The target is a lumazine-binding protein from Bacteroidota.

Target sequence: MKTTKEDSLAITQALEDYYFKGIYEGDTDKLRKVLNPGTLLFADIKGQPYFKTLDQYLDGVANRQSPKDSGKPFKGTVISVEVINTIAVAKVHVKMYEFNYDELLSFHKIDNRWMMVNKMFTDVSE

Starting nanobody, numbered sequentially along the chain: DVQLVESGGGLVQPGGSLRLSCAASESTISDYAIAWYRQGPGEQRELVAVIYSGGDTDYADSVKGRFTISRDNAKNMVYLLMSNLRPEDTAVYYCNRGASGPWGQGTQVTVSS

Structure prediction before any mutation:
């Protein structure tokens, strides 16, 4: 039996095990375990608008040096998760290189799995 | 890649207290939400308590006010302090990073007079 508390924990664990580790390691296979194929990514990074499809995002991940290989700082933290039935929004903070990202991540429960369907984020460094 | 080992179970009388321990074999337990689950005889495994990496906690309604989850990041330990125990708290208790395996052997808690 699943409750809203169990859903919030499941989303948190998917973020910790697949999203943050996937980014840290540059592992697109891990990322695909939590990112739905139709996921869209929107941001404003230091005044520059950003838009990517999932495939464009994952191509970028695969072709850059990962945070793990760079030895530079990385820290992902789940700040909050709000669940309403089969939809949810997670707020996370991602420290990555010189960037401090605040991220709003939308989730949908698809085939009994919580999958990210939208990522909005911005760099909150000074 | 974090292995978690449960300990601290035992036989206790109703109204008693017990502290369970969840030991991590490697560092970085502070990066993860850690949860305690329990499985009573003939029952499904159920979430009991969770502590998030940011320190927030949450509890099943059946144990709220009686159980306290905490962590000591320096020792890579998570604890479950169980107070005012009742016979229905009898179960094998597990700690895990998530609802998907692998599960450890757990630690048996038996509340009986």
């Amino acid at each position: 039996m699943k409750t809203t508390k169990e859903d919030s924990l499941a989303i948190t664990q998917a973020l910790e095990d697949y999203y943050f580790k996937g980014i840290y390691e540059g592992d697109t296979d891990k990322l695909r375990k939590v990112l739905n194929p139709g996921t869209l990514l929107f941001a404003d990074i230091k005044g520059q608008p950003y838009f990517k499809t999932l495939d464009q995002y994952l191509d970028g991940v695969a072709n850059r040096q990962s945070p793990k290989d760079s030895g530079k700082p990385f820290k992902g933290t789940v700040i909050s998760v709000e669940v309403i039935n089969t939809i949810a929004v997670a707020k996370v903070h991602v420290k990555m290189y010189e960037f401090n990202y605040d991220e709003l991540l939308s989730f949908h429960k698809i085939d009994n799995r919580w999958m990210m369907v939208n990522k909005m984020f911005t760099d909150v460094s000074e | 890649d974090v292995q978690l080992v449960e300990s601290g179970g035992g036989l206790v009388q109703p109204g008693g207290s017990l502290r369970l321990s969840c030991a991590a074999s490697e560092s970085t337990i502070s990066d993860y939400a850690i949860a305690w689950y329990r499985q009573g005889p003939g029952e499904q495994r159920e979430l009991v308590a969770v502590i998030y990496s940011g320190g927030d906690t949450d509890y099943a309604d059946s144990v709220k006010g009686r159980f306290t989850i905490s962590r000591d990041n320096a020792k890579n330990m998570v604890y479950l302090l169980m107070s005012n125990l009742r016979p229905e708290d009898t179960a094998v208790y597990y700690c895990n990073r998530g609802a998907s395996g692998p599960w450890g052997q757990g630690t048996q808690v038996t509340v009986s007079s």

All structures and effects on binding described here are computed predictions, not laboratory measurements.

G101S adds a small polar side chain in the binder's CDR3, where the glycine has no stable contact with the target. Relative to the starting design, is this variant a tighter or a looser binder?

Prediction: Tighter, and it becomes the parent for further edits. S101 has no stable contact either, but elsewhere target K5 gains a hydrogen bond from the backbone of binder Y59 and a salt bridge with binder D61. Binder Y32 stops resting against target K21. The benefit may be indirect, since the contacts at position 101 do not explain it.

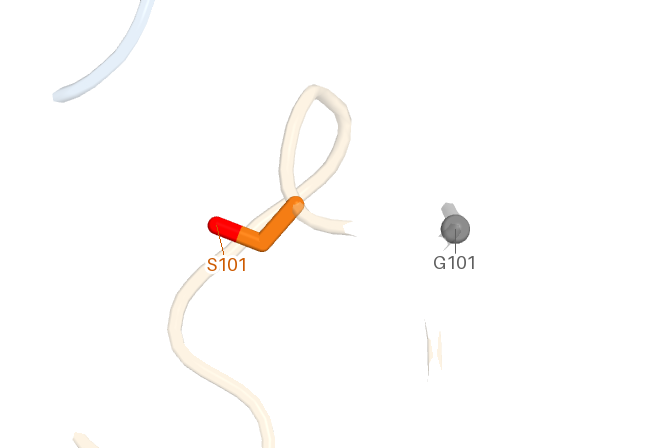
G101S is overlaid on the variant's pose, with the old residue gray and the new orange; target residues, blue in close-ups, are too distant to appear here. The close-ups each come from a single predicted structure, whose polar contacts are dashed; the text goes by what most predictions agree on, which may be fewer bonds.

Y59S removes an aromatic ring from CDR2, at a residue whose backbone hydrogen-bonds to target K5. Would this be a step backward for the binder?

Prediction: No, more like standing still, and the parent is kept. S59 makes the same hydrogen bond, probably because a main-chain contact has no need of the ring.

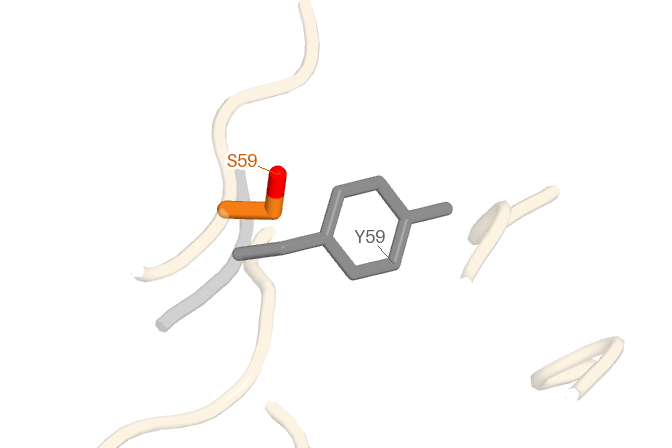
Y59S is shown with no target residue near enough to draw.

D58N replaces a CDR2 aspartate that lies against target K5 and forms a salt bridge with it. What is this edit likely to do to binding?

Prediction: Likely diminish it greatly, so D58 stays. The variant cannot be placed on the target with confidence, leaving its contacts unknown. Asparagine is about the size of aspartate but neutral, which suggests that the negative charge facing the lysine matters.

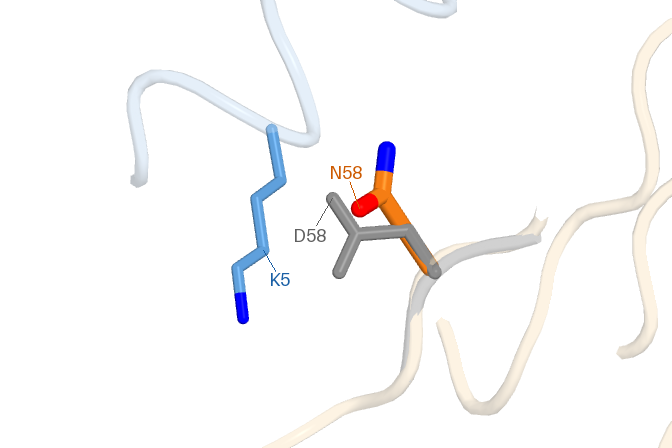
D58N is laid onto the parent's pose beside target K5.

Y52V puts a small branched side chain in place of a CDR2 tyrosine that rests on target T12. After this edit, does the binder hold the target more or less avidly?

Prediction: Far less avidly, it seems, and the edit is dropped. No reliable bound arrangement emerges. Valine plausibly lacks the reach and broad surface that let tyrosine cover this part of the target.

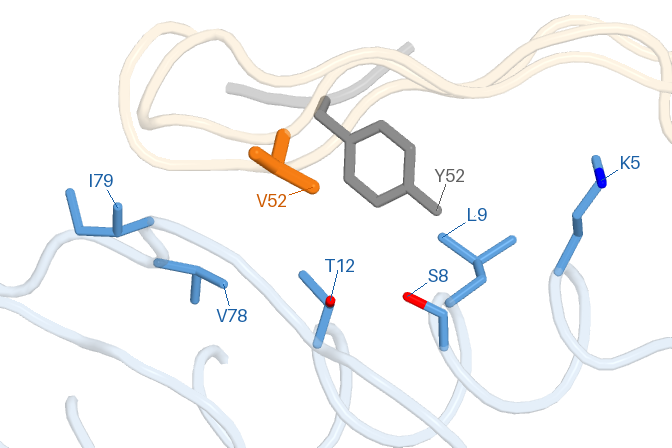
Y52V is shown with target K5, S8, L9, T12, V78 and I79.

A99P alters a CDR3 alanine that touches target Y18 and hydrogen-bonds through its backbone to target D17. Is the variant a tighter or a looser binder than the parent?

Prediction: Tighter, making G101S/A99P the new parent. The binder shifts, and P99 sits against target A10. Binder L47 now meets target K5, binder Y52 hydrogen-bonds to target S8, and binder S53 hydrogen-bonds to the backbone of target V78. The links from binder Y59 and D61 to target K5 disappear. Proline restricts the backbone and has no amide hydrogen to donate, so it may steer the loop toward a better overall fit.

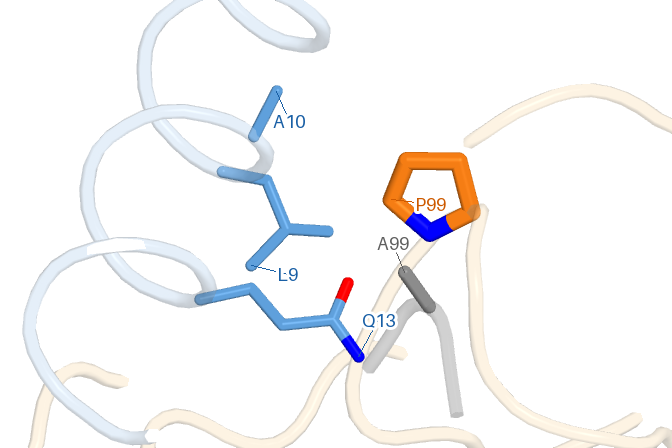
A99P is shown with target L9, A10 and Q13, the earlier binder laid onto the new pose.

G54Y adds a large ring to CDR2, where the glycine shares a backbone-to-backbone hydrogen bond with target V78. Would that set the binder back?

Prediction: Yes, binding worsens, and G54 is retained. Y54 lies against target V78 and I79, and the binder moves, bringing its Y52 against target L9 and its P99 against target Q13 and Y18. However, the hydrogen bonds from binder Y52 to target S8 and from binder S53 to target V78 are lost, as is the salt bridge from binder D58 to target K5. The added packing apparently cannot repay those polar losses.

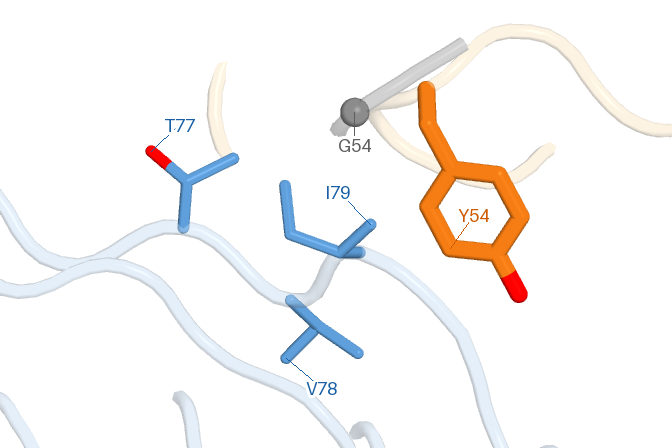
G54Y appears beside target T77, V78 and I79.

R97S shortens a CDR3 arginine that forms salt bridges with target E16 and D17. What effect on binding is likely?

Prediction: Likely a weakening, so the parent stands. S97 only grazes target Q13 and D17. In the shifted pose, binder P99 meets those same residues and binder Y59 regains its bond to target K5, but the contacts that binder L47, Y52 and S53 gained with A99P vanish. A long, positive side chain seems to anchor the binder at this acidic patch.

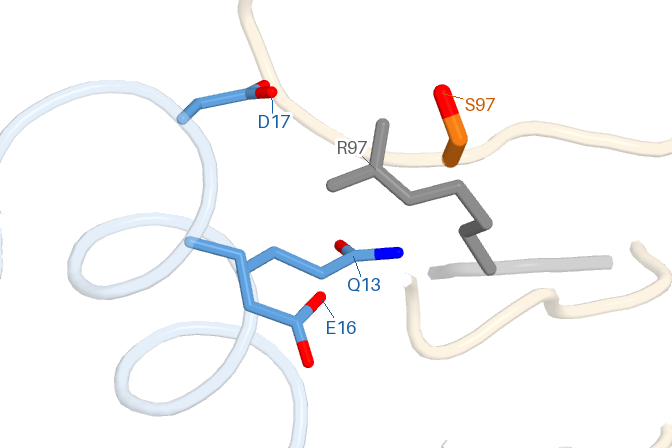
R97S is drawn with target Q13, E16 and D17.

D31E lengthens a CDR1 aspartate that is salt-bridged to target K75. Does the binder then bind more or less avidly?

Prediction: Apparently neither; binding looks unchanged, and the edit is not carried forward. E31 loses the bridge and merely brushes target E16 and G76. This ion pair may contribute little, as is common when charges are exposed to water.

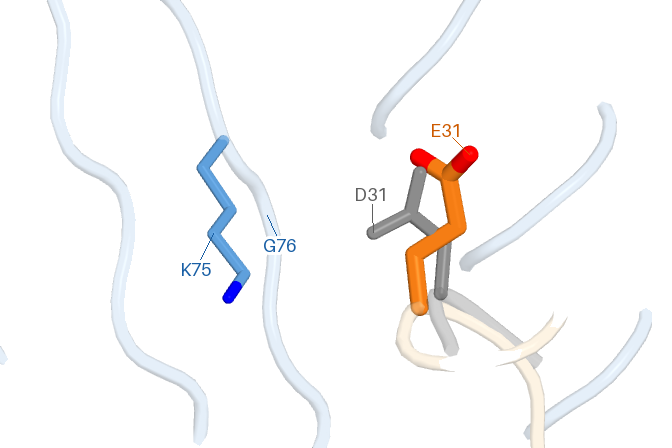
D31E appears with target K75 and G76.

S100A removes the hydroxyl from a CDR3 serine whose backbone hydrogen-bonds to target Q13. Compared with the parent, is this variant tighter or looser?

Prediction: Neither; modelled affinity is about that of the parent, which is kept. A100 preserves the backbone bond, suggesting that the hydroxyl is dispensable.

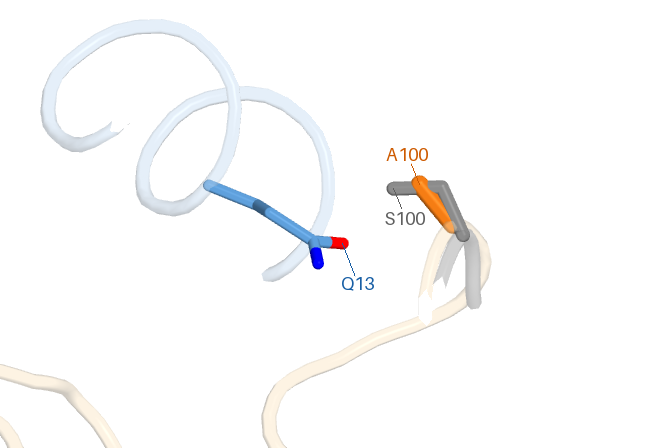
S100A is shown next to target Q13.

D58F puts an aromatic ring in place of the binder aspartate that packs against target K5 and pairs with its charge. Would this be a step backward?

Prediction: Yes, binding worsens, and the parent keeps D58. F58 still lies along target K5 but cannot form the salt bridge, and binder Y52 loses its packing with target T12. Both neutral replacements fare poorly, pointing again to charge. The ring's retained packing might explain why this setback is milder than that of D58N, though the two edits have different parents.

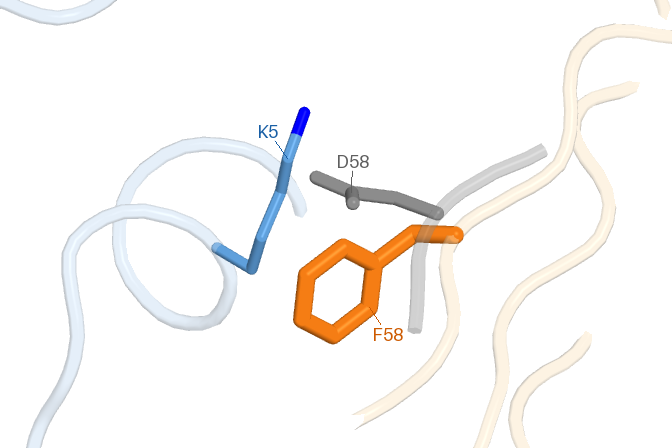
D58F is drawn beside target K5.

V50L enlarges a hydrophobic CDR2 residue that only just reaches target L9. What is it likely to do to binding?

Prediction: Likely enhance it, and G101S/A99P/V50L becomes the parent. L50 settles against target K5 and L9, while binder Y52 trades its contact with target T12 for packing with target V78, I79 and S80. The extra carbon probably fills a gap beside the target's leucine and the nonpolar stem of its lysine.

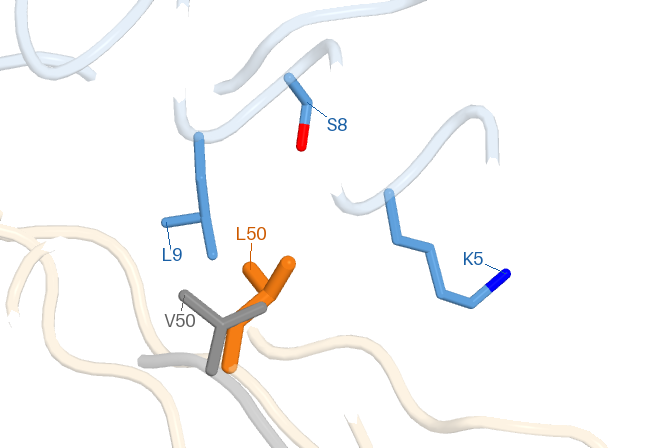
V50L appears with target K5, S8 and L9.

A35V enlarges a CDR1 alanine that sits against target L9. After this edit, is the target bound more or less avidly?

Prediction: Less avidly, it seems, so A35 stays. V35 still touches target L9, and binder S30 gains a hydrogen bond to target K75. Yet binder L47 loses contact with target E6, while binder Y52 loses both its packing with target I79 and its hydrogen bond to the backbone of target V81. Where alanine already reaches the target, extra bulk may push other contacts out of place.

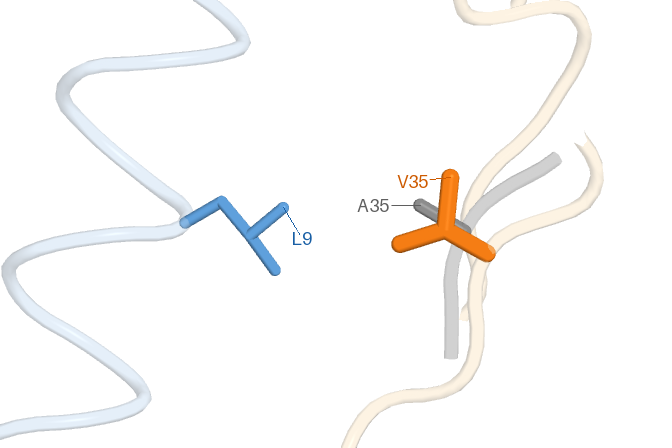
A35V is shown beside target L9.

D31E returns, now on the parent carrying L50, where binder D31 still forms a salt bridge with target K75. Is the variant tighter or looser in this setting?

Prediction: Neither; expected affinity roughly matches the parent's, and D31 remains. E31 makes only glancing contact with target E16. Losing the bridge again without a clear cost supports the inference that it is a minor contributor.

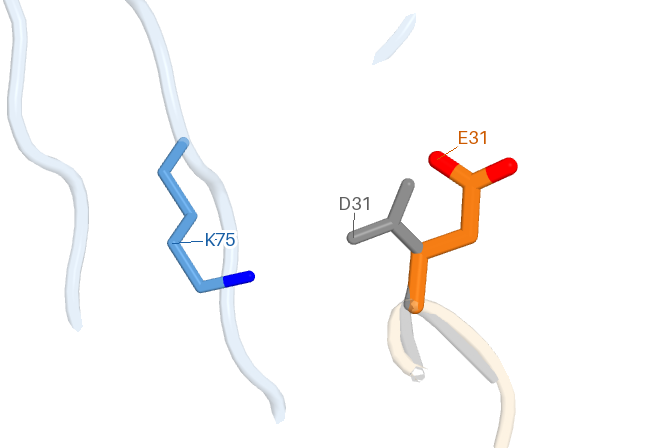
D31E is drawn with target K75.

P99A restores the original alanine in CDR3, replacing a proline that rests on target L9 and A10. Would the binder lose ground?

Prediction: Yes, binding worsens, and proline is retained. A99 has no lasting contact with the target, and binder A35 no longer packs against target L9. The forward and reverse edits agree, suggesting that proline supplies both a nonpolar contact surface and a useful loop shape.

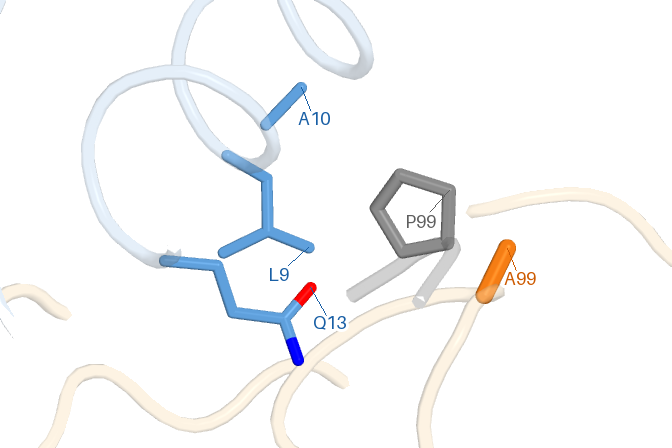
P99A appears with target L9, A10 and Q13.

S100G strips the side chain from the CDR3 serine whose backbone bonds to target Q13. How is binding likely to respond?

Prediction: Likely with no real change, so the parent stands. G100 makes no persistent contact, but the backbone of binder P99 now hydrogen-bonds to target Q13. The neighbor appears to compensate, and as with S100A, the serine side chain seems unnecessary.

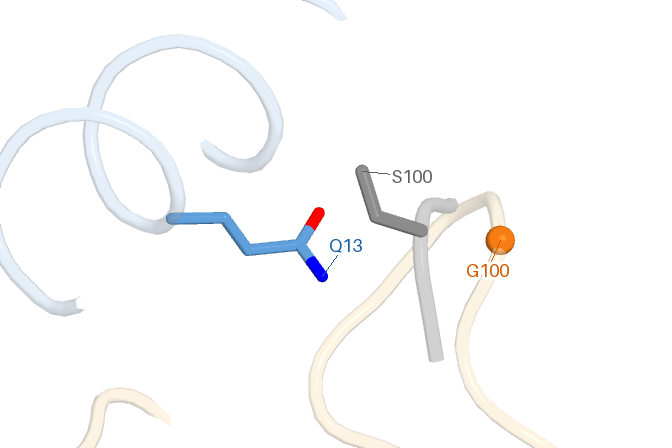
S100G is shown with target Q13.

G98Y introduces a bulky ring at a CDR3 glycine that lightly touches target L9 and Q13. Does this variant bind more or less avidly than the parent?

Prediction: Much less avidly, it seems, and the edit is discarded. No dependable pose is found, so contacts cannot explain the result. Tyrosine may be too large for the space against the target's helix, or the loop may need a backbone conformation that favors glycine.

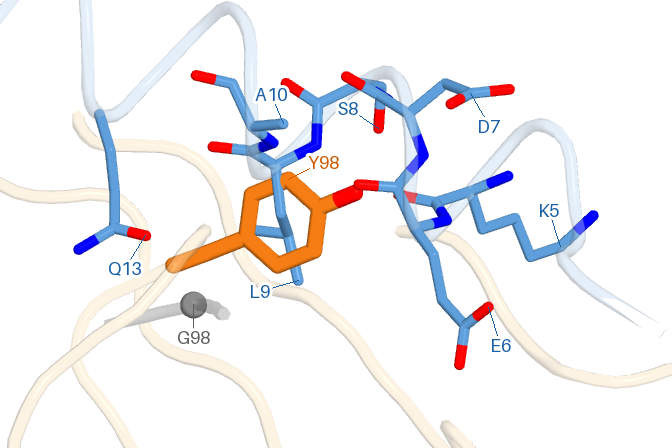
G98Y is laid onto the parent's pose near target K5 through A10 and Q13.

The best design overall is V50L/A99P/G101S, which is predicted to bind far better than the starting nanobody and has a confidently modelled interface.

Final sequence: DVQLVESGGGLVQPGGSLRLSCAASESTISDYAIAWYRQGPGEQRELVALIYSGGDTDYADSVKGRFTISRDNAKNMVYLLMSNLRPEDTAVYYCNRGPSSPWGQGTQVTVSS

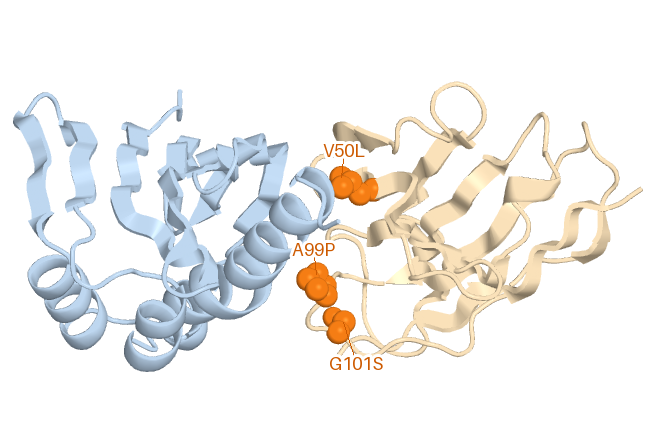
The whole final complex shows the target in pale blue and the binder in pale orange, with the V50L/A99P/G101S side chains as orange spheres.

The predictions favor a binder that fits nonpolar side chains closely around target L9 and its helical neighbors. Binder A35, L47, L50 and P99 form this surface, and size matters at the positions tried: leucine is preferred to valine at 50, alanine to valine at 35, and proline to alanine at 99. They also favor complementary charges, with binder D58 facing target K5 and binder R97 facing target E16 and D17.

Along the target strand from V78 to V81, the favored design lays the large aromatic ring of binder Y52, supported by hydrogen bonds from binder S53 and G54 to the target's backbone. Serine is preferred to glycine at binder position 101, and in the final model it hydrogen-bonds to target Q13, although that bond is absent when the edit first helps. Binder positions 31, 59 and 100 tolerate the replacements tried without gaining from them.

The edits to avoid, by these predictions, are those that neutralize binder D58 or R97, shrink Y52, remove P99, or add bulk at A35, G54 or G98.